# Mutating a minibinder against an Actinomycetes methyltransferase

The target is an S-adenosyl-L-methionine-dependent methyltransferase from Actinomycetes.

Target sequence: MPGGVGATAIGVAAVRARESLRRDRLFHDPHAQRFLHAAGWPTPAGEYERPDRDGLPRWNMVVLSIPIRTRFVDDCLRDATAGGCGQVVVLGAGLDTRAFRLDWPAGTTVFEVDVPEVLAFKDSVLAGEGPRCARRVSIPADLTLEWAAPLLAAGFDPAAPTAWVAEGLVGYLSTEQNDSVLRELGRLSAPGSRLVVTTSADDPAASAGDGAAWLSGYGWTAASFDPAECAAAYGRPGVFDRFEPRPSHRGYLTAVRTG

Starting binder: SDEEDDEEKFDRLVTKAFYIMTPEKPLKRGYLTEEEFDKVLDEMDEISKNYNDVEDFNDKLKEVYKEVLEIVEERKDERERRRRRR

Structure prediction before any mutation:
């Protein structure tokens, strides 16, 4: 498997595969365990319940919090596409399987942007699966470099309302790189476009304060959601109580392009 | 196996993947060199061979994480000092 990319991305897929086995699952990702199998990881089977383990705050963060984030973004995409966004762009897509598992309105195109190694592995593992959207397009590009040109060349229409996803991405980019990505999103977004960004406290662009104000500086009408409140609303209160005193997740952000 | 069942191995691999995510971010932002990142991975591999239980595994990984944070903070301070001199 690809080195640094494979282990981290496989770990997120593993959490999603395990969540999918719960009776009270927040989402169902029937594809995630195929990545585990291809990577030689044990695949979970049957219904799974894991008790909280004192002294394992990082494990609790991975196992318990990533499903909350995944469900939040799923709901955002359902709302955005139902509201008229016919294009979806997943930035830093990793091993995301939403193109293959969400119920998309007819005609929806899902663009997935990541480095070639990640997309090639995902495409290979899922080759026997049909996406559930009308068109899925892999965009091999480095978000720290020129990525908008490949997106446009692949048929992205900047005049059409678009749902953008930046899930677990901000922490991998410098402040300058995040600024560049957000400026490009503004240039590429028609009115009615939506944006979902997940941030953590140690992210360089969002650590200084209100994430909604941060996005508003780029011309978005934005709102911030507390992940702990989202978890409680999903029937999982206390998920974020188990983290160290410096929480690594500060907000889930949504935004609308009005002008 | 007489060492670790599949559930234990799954938990260990997820835990390791999460701890790799922590130094991976500063690597991508330029606060770690590739050599330092590879050394962290080697330390994690050694820990995965030499732990008593899941709690011990996590404790040893927390120490590696603290070492990464110290390197990152030193590099941030160095970059701030260089910017101020220009």
């Amino acid at each position: 498997m690809p080195g640094g990319v494979g282990a981290t991305a496989i770990g997120v897929a593993a959490v999603r595969a395990r969540e999918s086995l719960r009776r009270d699952r927040l989402f169902h990702d029937p594809h995630a365990q195929r990545f585990l199998h291809a990577a030689g990881w044990p695949t979970p089977a049957g219904e799974y319940e894991r008790p909280d383990r004192d002294g394992l705050p990082r494990w609790n963060m991975v196992v318990l919090s990533i499903p909350i984030r995944t469900r939040f973004v799923d709901d955002c995409l359902r709302d955005a596409t139902a509201g008229g966004c016919g294009q979806v762009v997943v930035l830093g897509a990793g091993l995301d399987t939403r193109a293959f598992r969400l119920d998309w309105p007819a005609g929806t195109t899902v663009f997935e942007v990541d480095v070639p190694e990640v997309l090639a592995f995902k495409d290979s593992v899922l080759a026997g699966e049909g996406p559930r959207c009308a068109r899925r397009v892999s965009i091999p590009a480095d978000l720290t470099l020129e990525w908008a040109a490949p997106l446009l060349a692949a048929g992205f229409d900047p005049a059409a309302p678009t749902a953008w996803v930046a899930e677990g991405l901000v922490g991998y980019l410098s402040t300058e790189q995040n600024d560049s990505v957000l400026r490009e999103l503004g240039r590429l977004s028609a009115p009615g476009s939506r944006l979902v960004v997940t941030t953590s406290a140690d992210d360089p662009a969002a650590s200084a304060g209100d994430g909604a104000a941060w996005l508003s500086g780029y011309g978005w009408t934005a709102a911030s959601f507390d992940p702990a409140e989202c978890a409680a609303a999903y029937g999982r209160p206390g998920v974020f109580d188990r983290f160290e005193p410096r929480p690594s997740h500060r907000g889930y952000l949504t935004a609308v392009r009005t002008g | 196996s007489d060492e670790e069942d599949d559930e234990e191995k799954f938990d260990r691999l997820v835990t390791k993947a999460f701890y790799i995510m922590t130094p991976e971010k500063p690597l991508k932002r330029g606060y770690l060199t590739e050599e330092e990142f590879d050394k962290v991975l080697d330390e994690m591999d050694e820990i995965s061979k030499n732990y008593n239980d899941v709690e011990d595994f996590n404790d040893k990984l927390k120490e590696v994480y603290k070492e990464v944070l110290e390197i990152v903070e030193e590099r941030k301070d160095e970059r701030e000092r260089r910017r101020r001199r220009r």

All structures and outcomes here are model predictions, and none has been checked by experiment.

## 1. M21I, K62I

The binder's Met21, in helix 1, rests on target Thr8, while Lys62, in helix 3, has no lasting contact. Computed binding is essentially unchanged, so the starting design remains the incumbent, the best so far. Ile21 still meets Thr8 and Ile62 reaches target Pro57, but that added nonpolar contact brings no evident net gain.

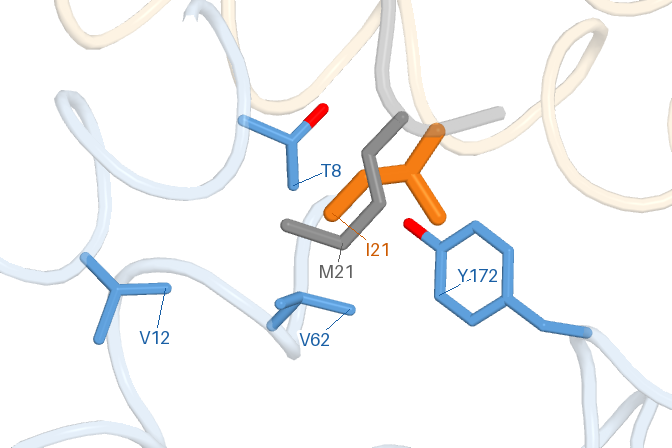
M21I near target Thr8, Val12, Val62 and Tyr172, with the old side chain gray, the new one orange and target residues blue. These views use one predicted model apiece and draw its polar contacts as dashes; only those that persist from model to model count as bonds in the text.

## 2. K25Q, K28W

Both helix 1 lysines lie against target Tyr172, and Lys25 also touches Gly171. The mutant is far less likely to bind, by the model, which cannot place it reliably. Long, flexible lysines may fit around this aromatic ring better than a shorter amide and a bulky indole.

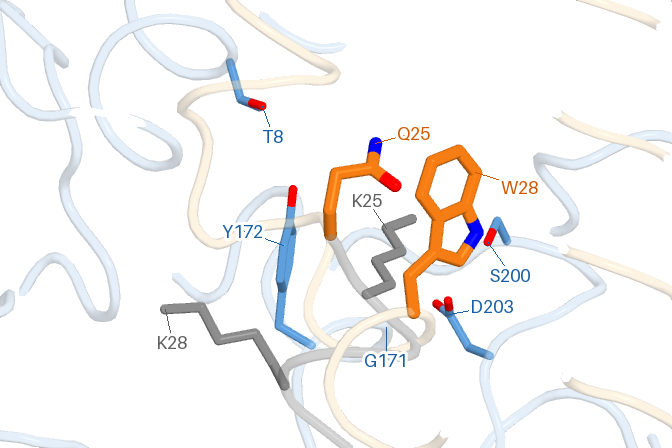
K25Q and K28W overlaid on the incumbent's pose, near target Gly171, Tyr172 and Asp203.

## 3. D6N, L13Q, M21I, K25D

Along helix 1, Asp6 touches target Pro42, Leu13 meets Trp41, Met21 meets Thr8, and Lys25 lies on Gly171 and Tyr172. Computed binding drops sharply, and no dependable pose emerges. M21I was tolerated in mutant 1, so suspicion falls elsewhere: Asp25 could repel nearby target Asp203, and Gln13 puts a polar group against a tryptophan.

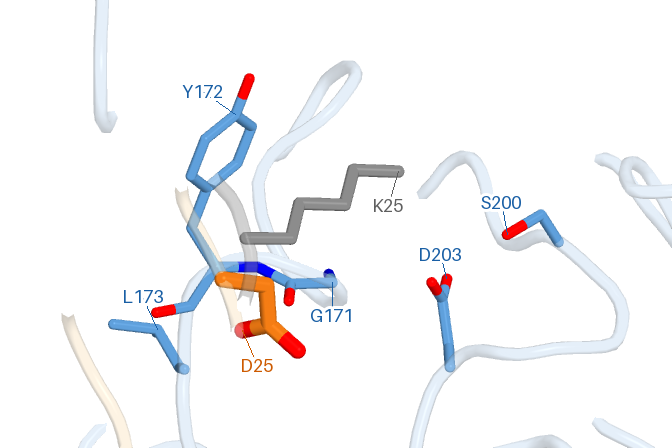
K25D overlaid on the incumbent's pose, near target Gly171, Tyr172 and Asp203.

## 4. E7S, K9R, T15I, N58D

In helix 1, Glu7 contacts target Tyr48, Lys9 contacts Pro42, and Thr15 only grazes Trp59. Asn58, in helix 3, sits on target Leu56. Computed binding goes up, and this mutant becomes the incumbent. Ser7 gives up its contact, Arg9 and Asp58 keep their predecessors' partners, and Ile15 now packs against Trp59. Trading a hydroxyl for hydrocarbon beside an indole is a plausible explanation, though no mutant tests T15I alone.

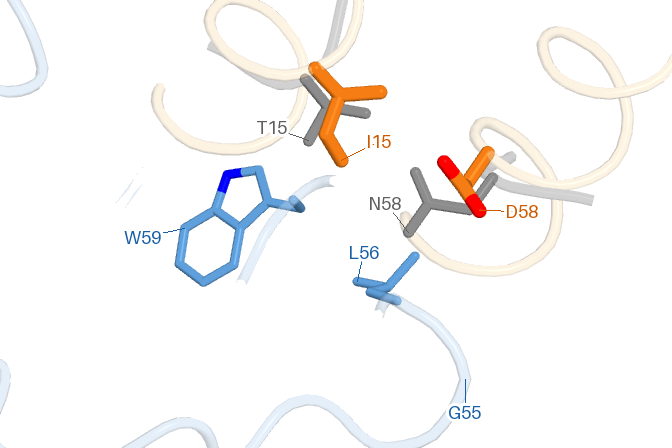
N58D and T15I near target Gly55, Leu56 and Trp59.

## 5. E24K, R29K

Late in helix 1, Glu24 hydrogen-bonds to target Thr8 and Tyr172. Arg29 bonds to the backbone of target Gly171 and lies along Leu173, Ser174 and Pro204. The pair is computed to be unfavorable. Lys24 still touches Tyr172 but loses both hydrogen bonds, presumably because its amine cannot accept them as a carboxylate does. Lys29 keeps the backbone bond without arginine's broader packing.

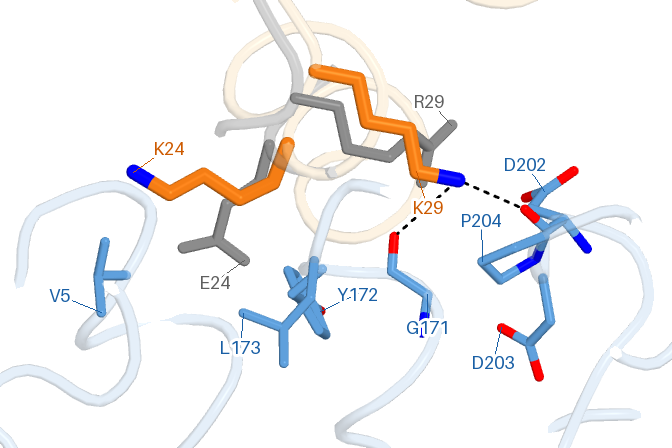
R29K and E24K near target Gly171, Tyr172, Leu173 and Pro204.

## 6. E8Y, R9M, K25R, E55R

In helix 1, Glu8 has no regular partner, Arg9 rests on target Pro42, and Lys25 adds a salt bridge with target Asp203 to its earlier contacts. Glu55, in helix 3, brushes target Leu56. By the model, this mutant is less likely to bind. Arg25 preserves the lysine's interactions, Tyr8 finds no partner, and Arg55 merely skims the target. Met9 hardly reaches Pro42, which may account for some of the loss.

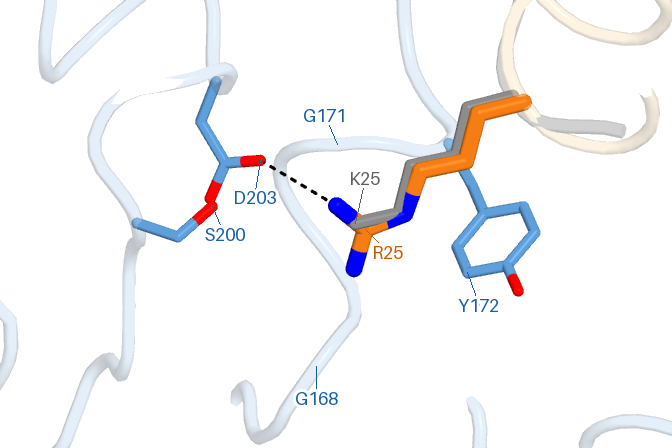
K25R near target Gly171, Tyr172 and Asp203.

## 7. F10L, F18I, E24L, E55I

Three mutations fall in helix 1: Phe10 covers target Ala14, Arg18, Pro42 and Pro44; Phe18 covers Gly11, Val12, Val15 and Val62; and Glu24 bonds to Thr8 and Tyr172. Glu55, in helix 3, is peripheral. Computed binding falls steeply and the binder shifts. Leu10 keeps its neighbors and adds others, but Ile18 leaves the Gly11–Val15 surface, Ile55 makes no lasting contact, and Leu24 cannot form the glutamate's hydrogen bonds. Arg29 also releases target Gly171. Losing both a broad ring and a polar anchor probably unseats the helix.

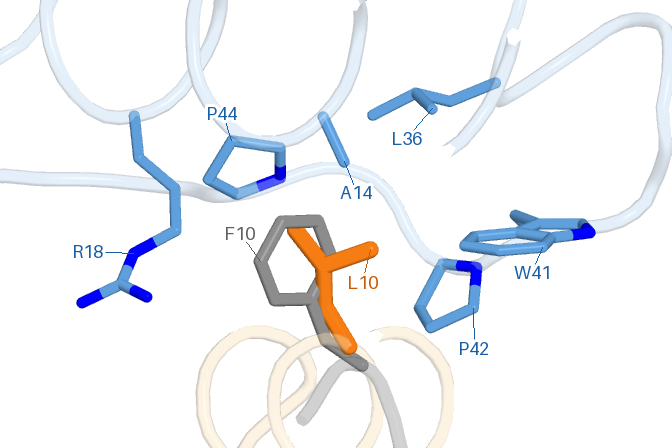
F10L near target Ala14, Arg18, Leu36, Trp41, Pro42 and Pro44.

## 8. F10S, V14M, E34Q, D58E

Phe10 occupies the patch around target Arg18 and Pro42, and its helix 1 neighbor Val14 touches target Trp59. Glu34, in helix 2, has no stable contact, and Asp58, in helix 3, meets target Leu56. The combination is computed to be strongly unfavorable. Ser10 hydrogen-bonds to Arg18 but abandons Ala14 and Pro44, while Met14 spreads toward target Ala14, Val15 and Trp41. Contacts at 34 and 58 are unchanged. The new interactions apparently cannot replace the buried ring, although methionine might also crowd the site.

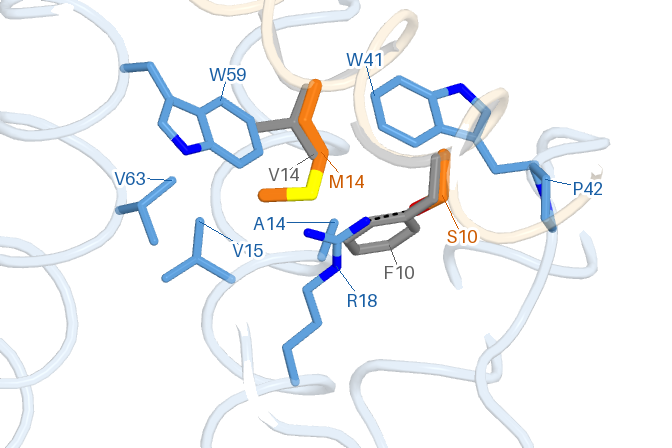
V14M and F10S near target Ala14, Arg18, Trp41, Pro42 and Trp59.

## 9. R9M, A17I

In helix 1, Arg9 lies on target Pro42, and Ala17 sits against target Ala7 with a backbone hydrogen bond to Thr8. The model rates this mutant much less likely to bind. Met9 retains Pro42 and Ile17 reaches target Gly11 and Trp41, but the binder moves, breaking the Glu24 bond to target Tyr172 and the Arg29 bond to Gly171. A branched side chain probably wedges apart surfaces that alanine lets approach closely.

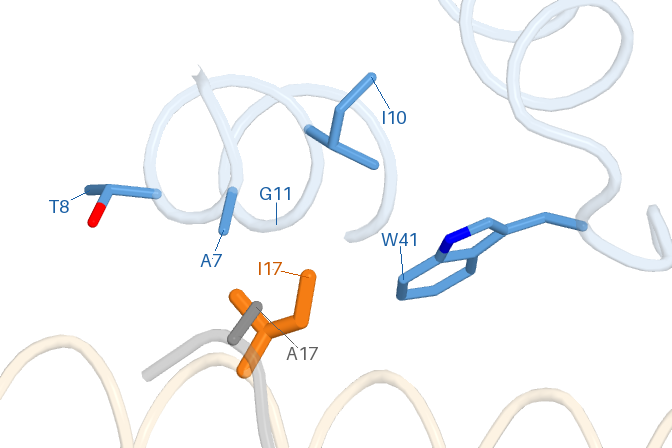
A17I near target Ala7, Thr8, Gly11 and Trp41.

## 10. K25P, L41F, K62R, R83M

Lys25, in helix 1, engages target Gly171, Tyr172 and Asp203. Leu41, in helix 2, has no consistent contact, while Lys62 and Arg83, in helix 3, graze target Gly55 and Glu176, respectively. Computed binding goes down a long way, and the pose changes. Pro25 keeps only Gly171, the other new residues hold no steady contacts, and Glu24 loses its hydrogen bonds. Proline is the likeliest cause, since it removes the charge and can distort a helix.

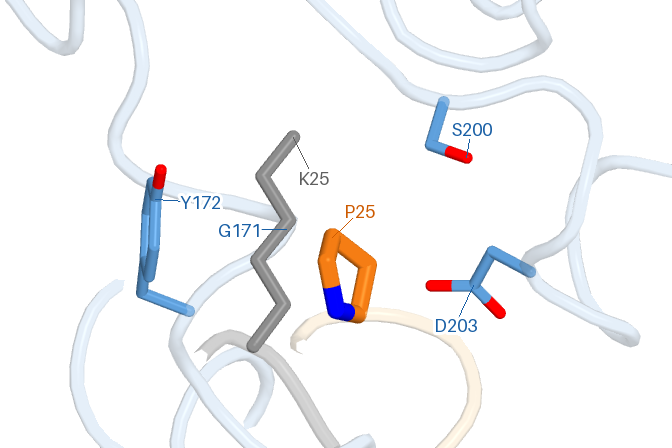
K25P near target Gly171, Tyr172 and Asp203.

## 11. R9I, R29W

These helix 1 arginines touch separate target loops, Arg9 at Pro42 and Arg29 around Gly171, Leu173, Ser174 and Pro204. Replacing them is computed to be unfavorable. Ile9 still meets Pro42, and Trp29 retains the Gly171 bond and Pro204 but loses Leu173 and Ser174. As with lysine in mutant 5, keeping the hydrogen bond may be insufficient without arginine's packing.

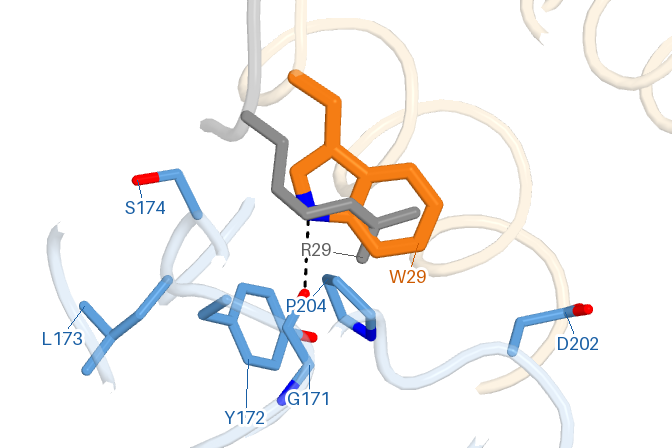
R29W near target Gly171, Leu173, Ser174 and Pro204.

## 12. D6E, R9Q, L41V, E55D

Asp6 and Arg9, in helix 1, both contact target Pro42. Leu41, in helix 2, lacks a partner, and Glu55, in helix 3, skims target Leu56. Computed binding goes down. Glu6 loosens from Pro42, Gln9 stays on it, and Val41 remains unengaged. Asp55 gains a salt bridge to target Arg58 and a hydrogen bond to the Arg53 backbone, so the contacts do not readily explain the decline.

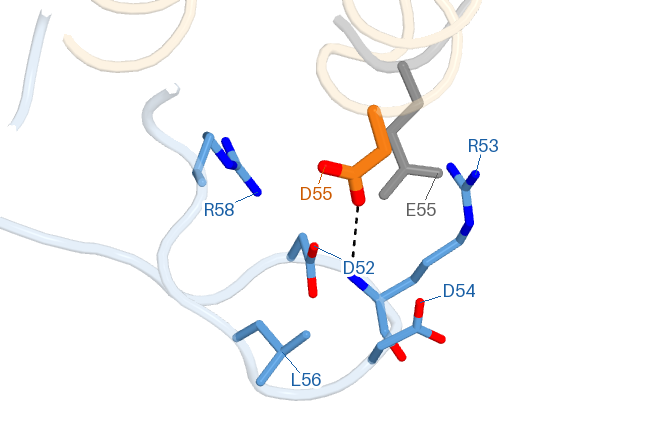
E55D near target Asp52, Arg53, Leu56 and Arg58.

## 13. P26A, K49E

Neither Pro26, in helix 1, nor Lys49, in helix 2, touches the target consistently. The mutant is more likely to bind, by the model, and takes over as the incumbent. Both positions remain out of contact, but Glu24 gains a hydrogen bond to the backbone of target Ala7, and Arg83 forms a salt bridge with target Glu176. The effect looks indirect: alanine may regularize the helix carrying Glu24, Lys25 and Arg29, though K49E could also contribute.

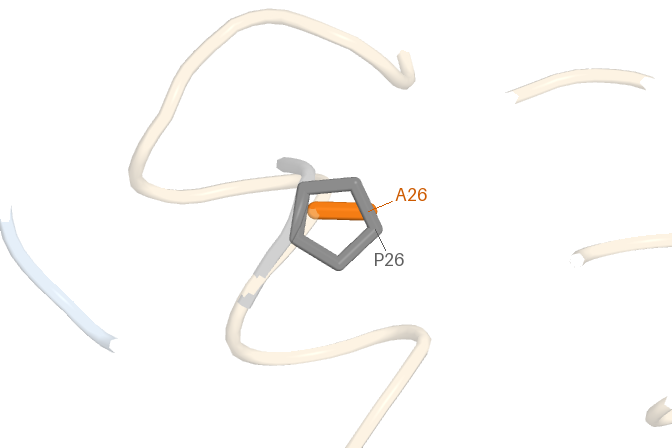
P26A, with no target residue close enough to draw.

## 14. D11H, L13Q, V14T, D58G

In helix 1, Asp11 pairs with target Arg18 and touches Trp59, Leu13 lies on target Trp41 and Pro42, and Val14 lightly contacts nearby nonpolar residues. Asp58, in helix 3, now has no steady partner. The set is computed to be unfavorable. His11 keeps Trp59 but loses the salt bridge, a plausible cost. Gln13 retains its neighbors and Thr14 meets Trp59, though both add polarity to a hydrophobic surface. Gly58 may destabilize helix 3, whose Tyr65 and Arg83 lose their target contacts.

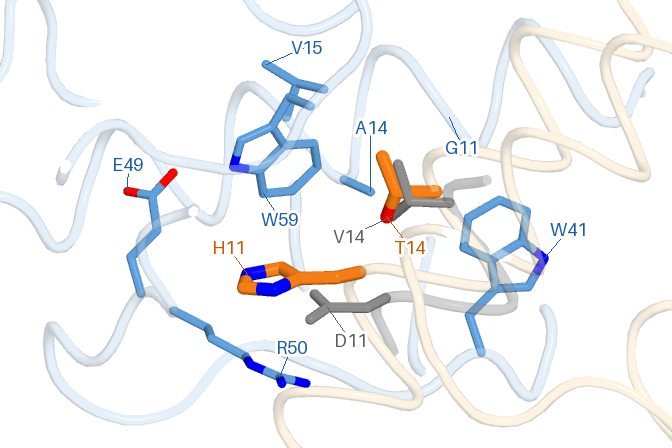
V14T and D11H near target Ala14, Val15, Trp41 and Trp59.

## What the target asks of a binder

The best design is mutant 13, which carries E7S, K9R, T15I, P26A, K49E and N58D. The model is confident of its interface and rates it far more likely to bind than the starting design.

Final binder: SDEEDDSERFDRLVIKAFYIMTPEKALKRGYLTEEEFDKVLDEMDEISENYNDVEDFDDKLKEVYKEVLEIVEERKDERERRRRRR

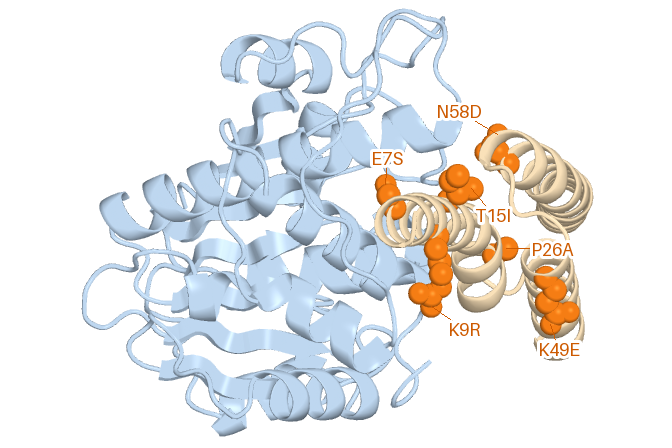
The final complex, with the target pale blue, the binder pale orange and side chains that differ from the start as orange spheres.

Binder helix 1 carries most of the interface. Since every mutant combines changes, individual preferences are inferences. The predictions favor aromatic rings at 10 and 18, nonpolar side chains at 13 and 15 against target Trp41 and Trp59, and a small residue at 17 against target Ala7.

Around that core, they favor Asp11 opposite target Arg18, Glu24 bonding to target Thr8 and Tyr172, a positive side chain at 25 near target Asp203, and Lys28 on Tyr172. Arg9 and Arg29 each combine packing with a bond to the target's backbone, at Gly40 and Gly171, respectively. Helix 3 adds Tyr65 against target Arg58 and Arg83 opposite Glu176.

The predictions argue against shrinking the phenylalanines, enlarging Ala17, removing the charges at 11, 24 and 25, or placing proline late in helix 1. Extra contacts alone are a poor guide, as computed binding often falls when they come with the loss of these anchors.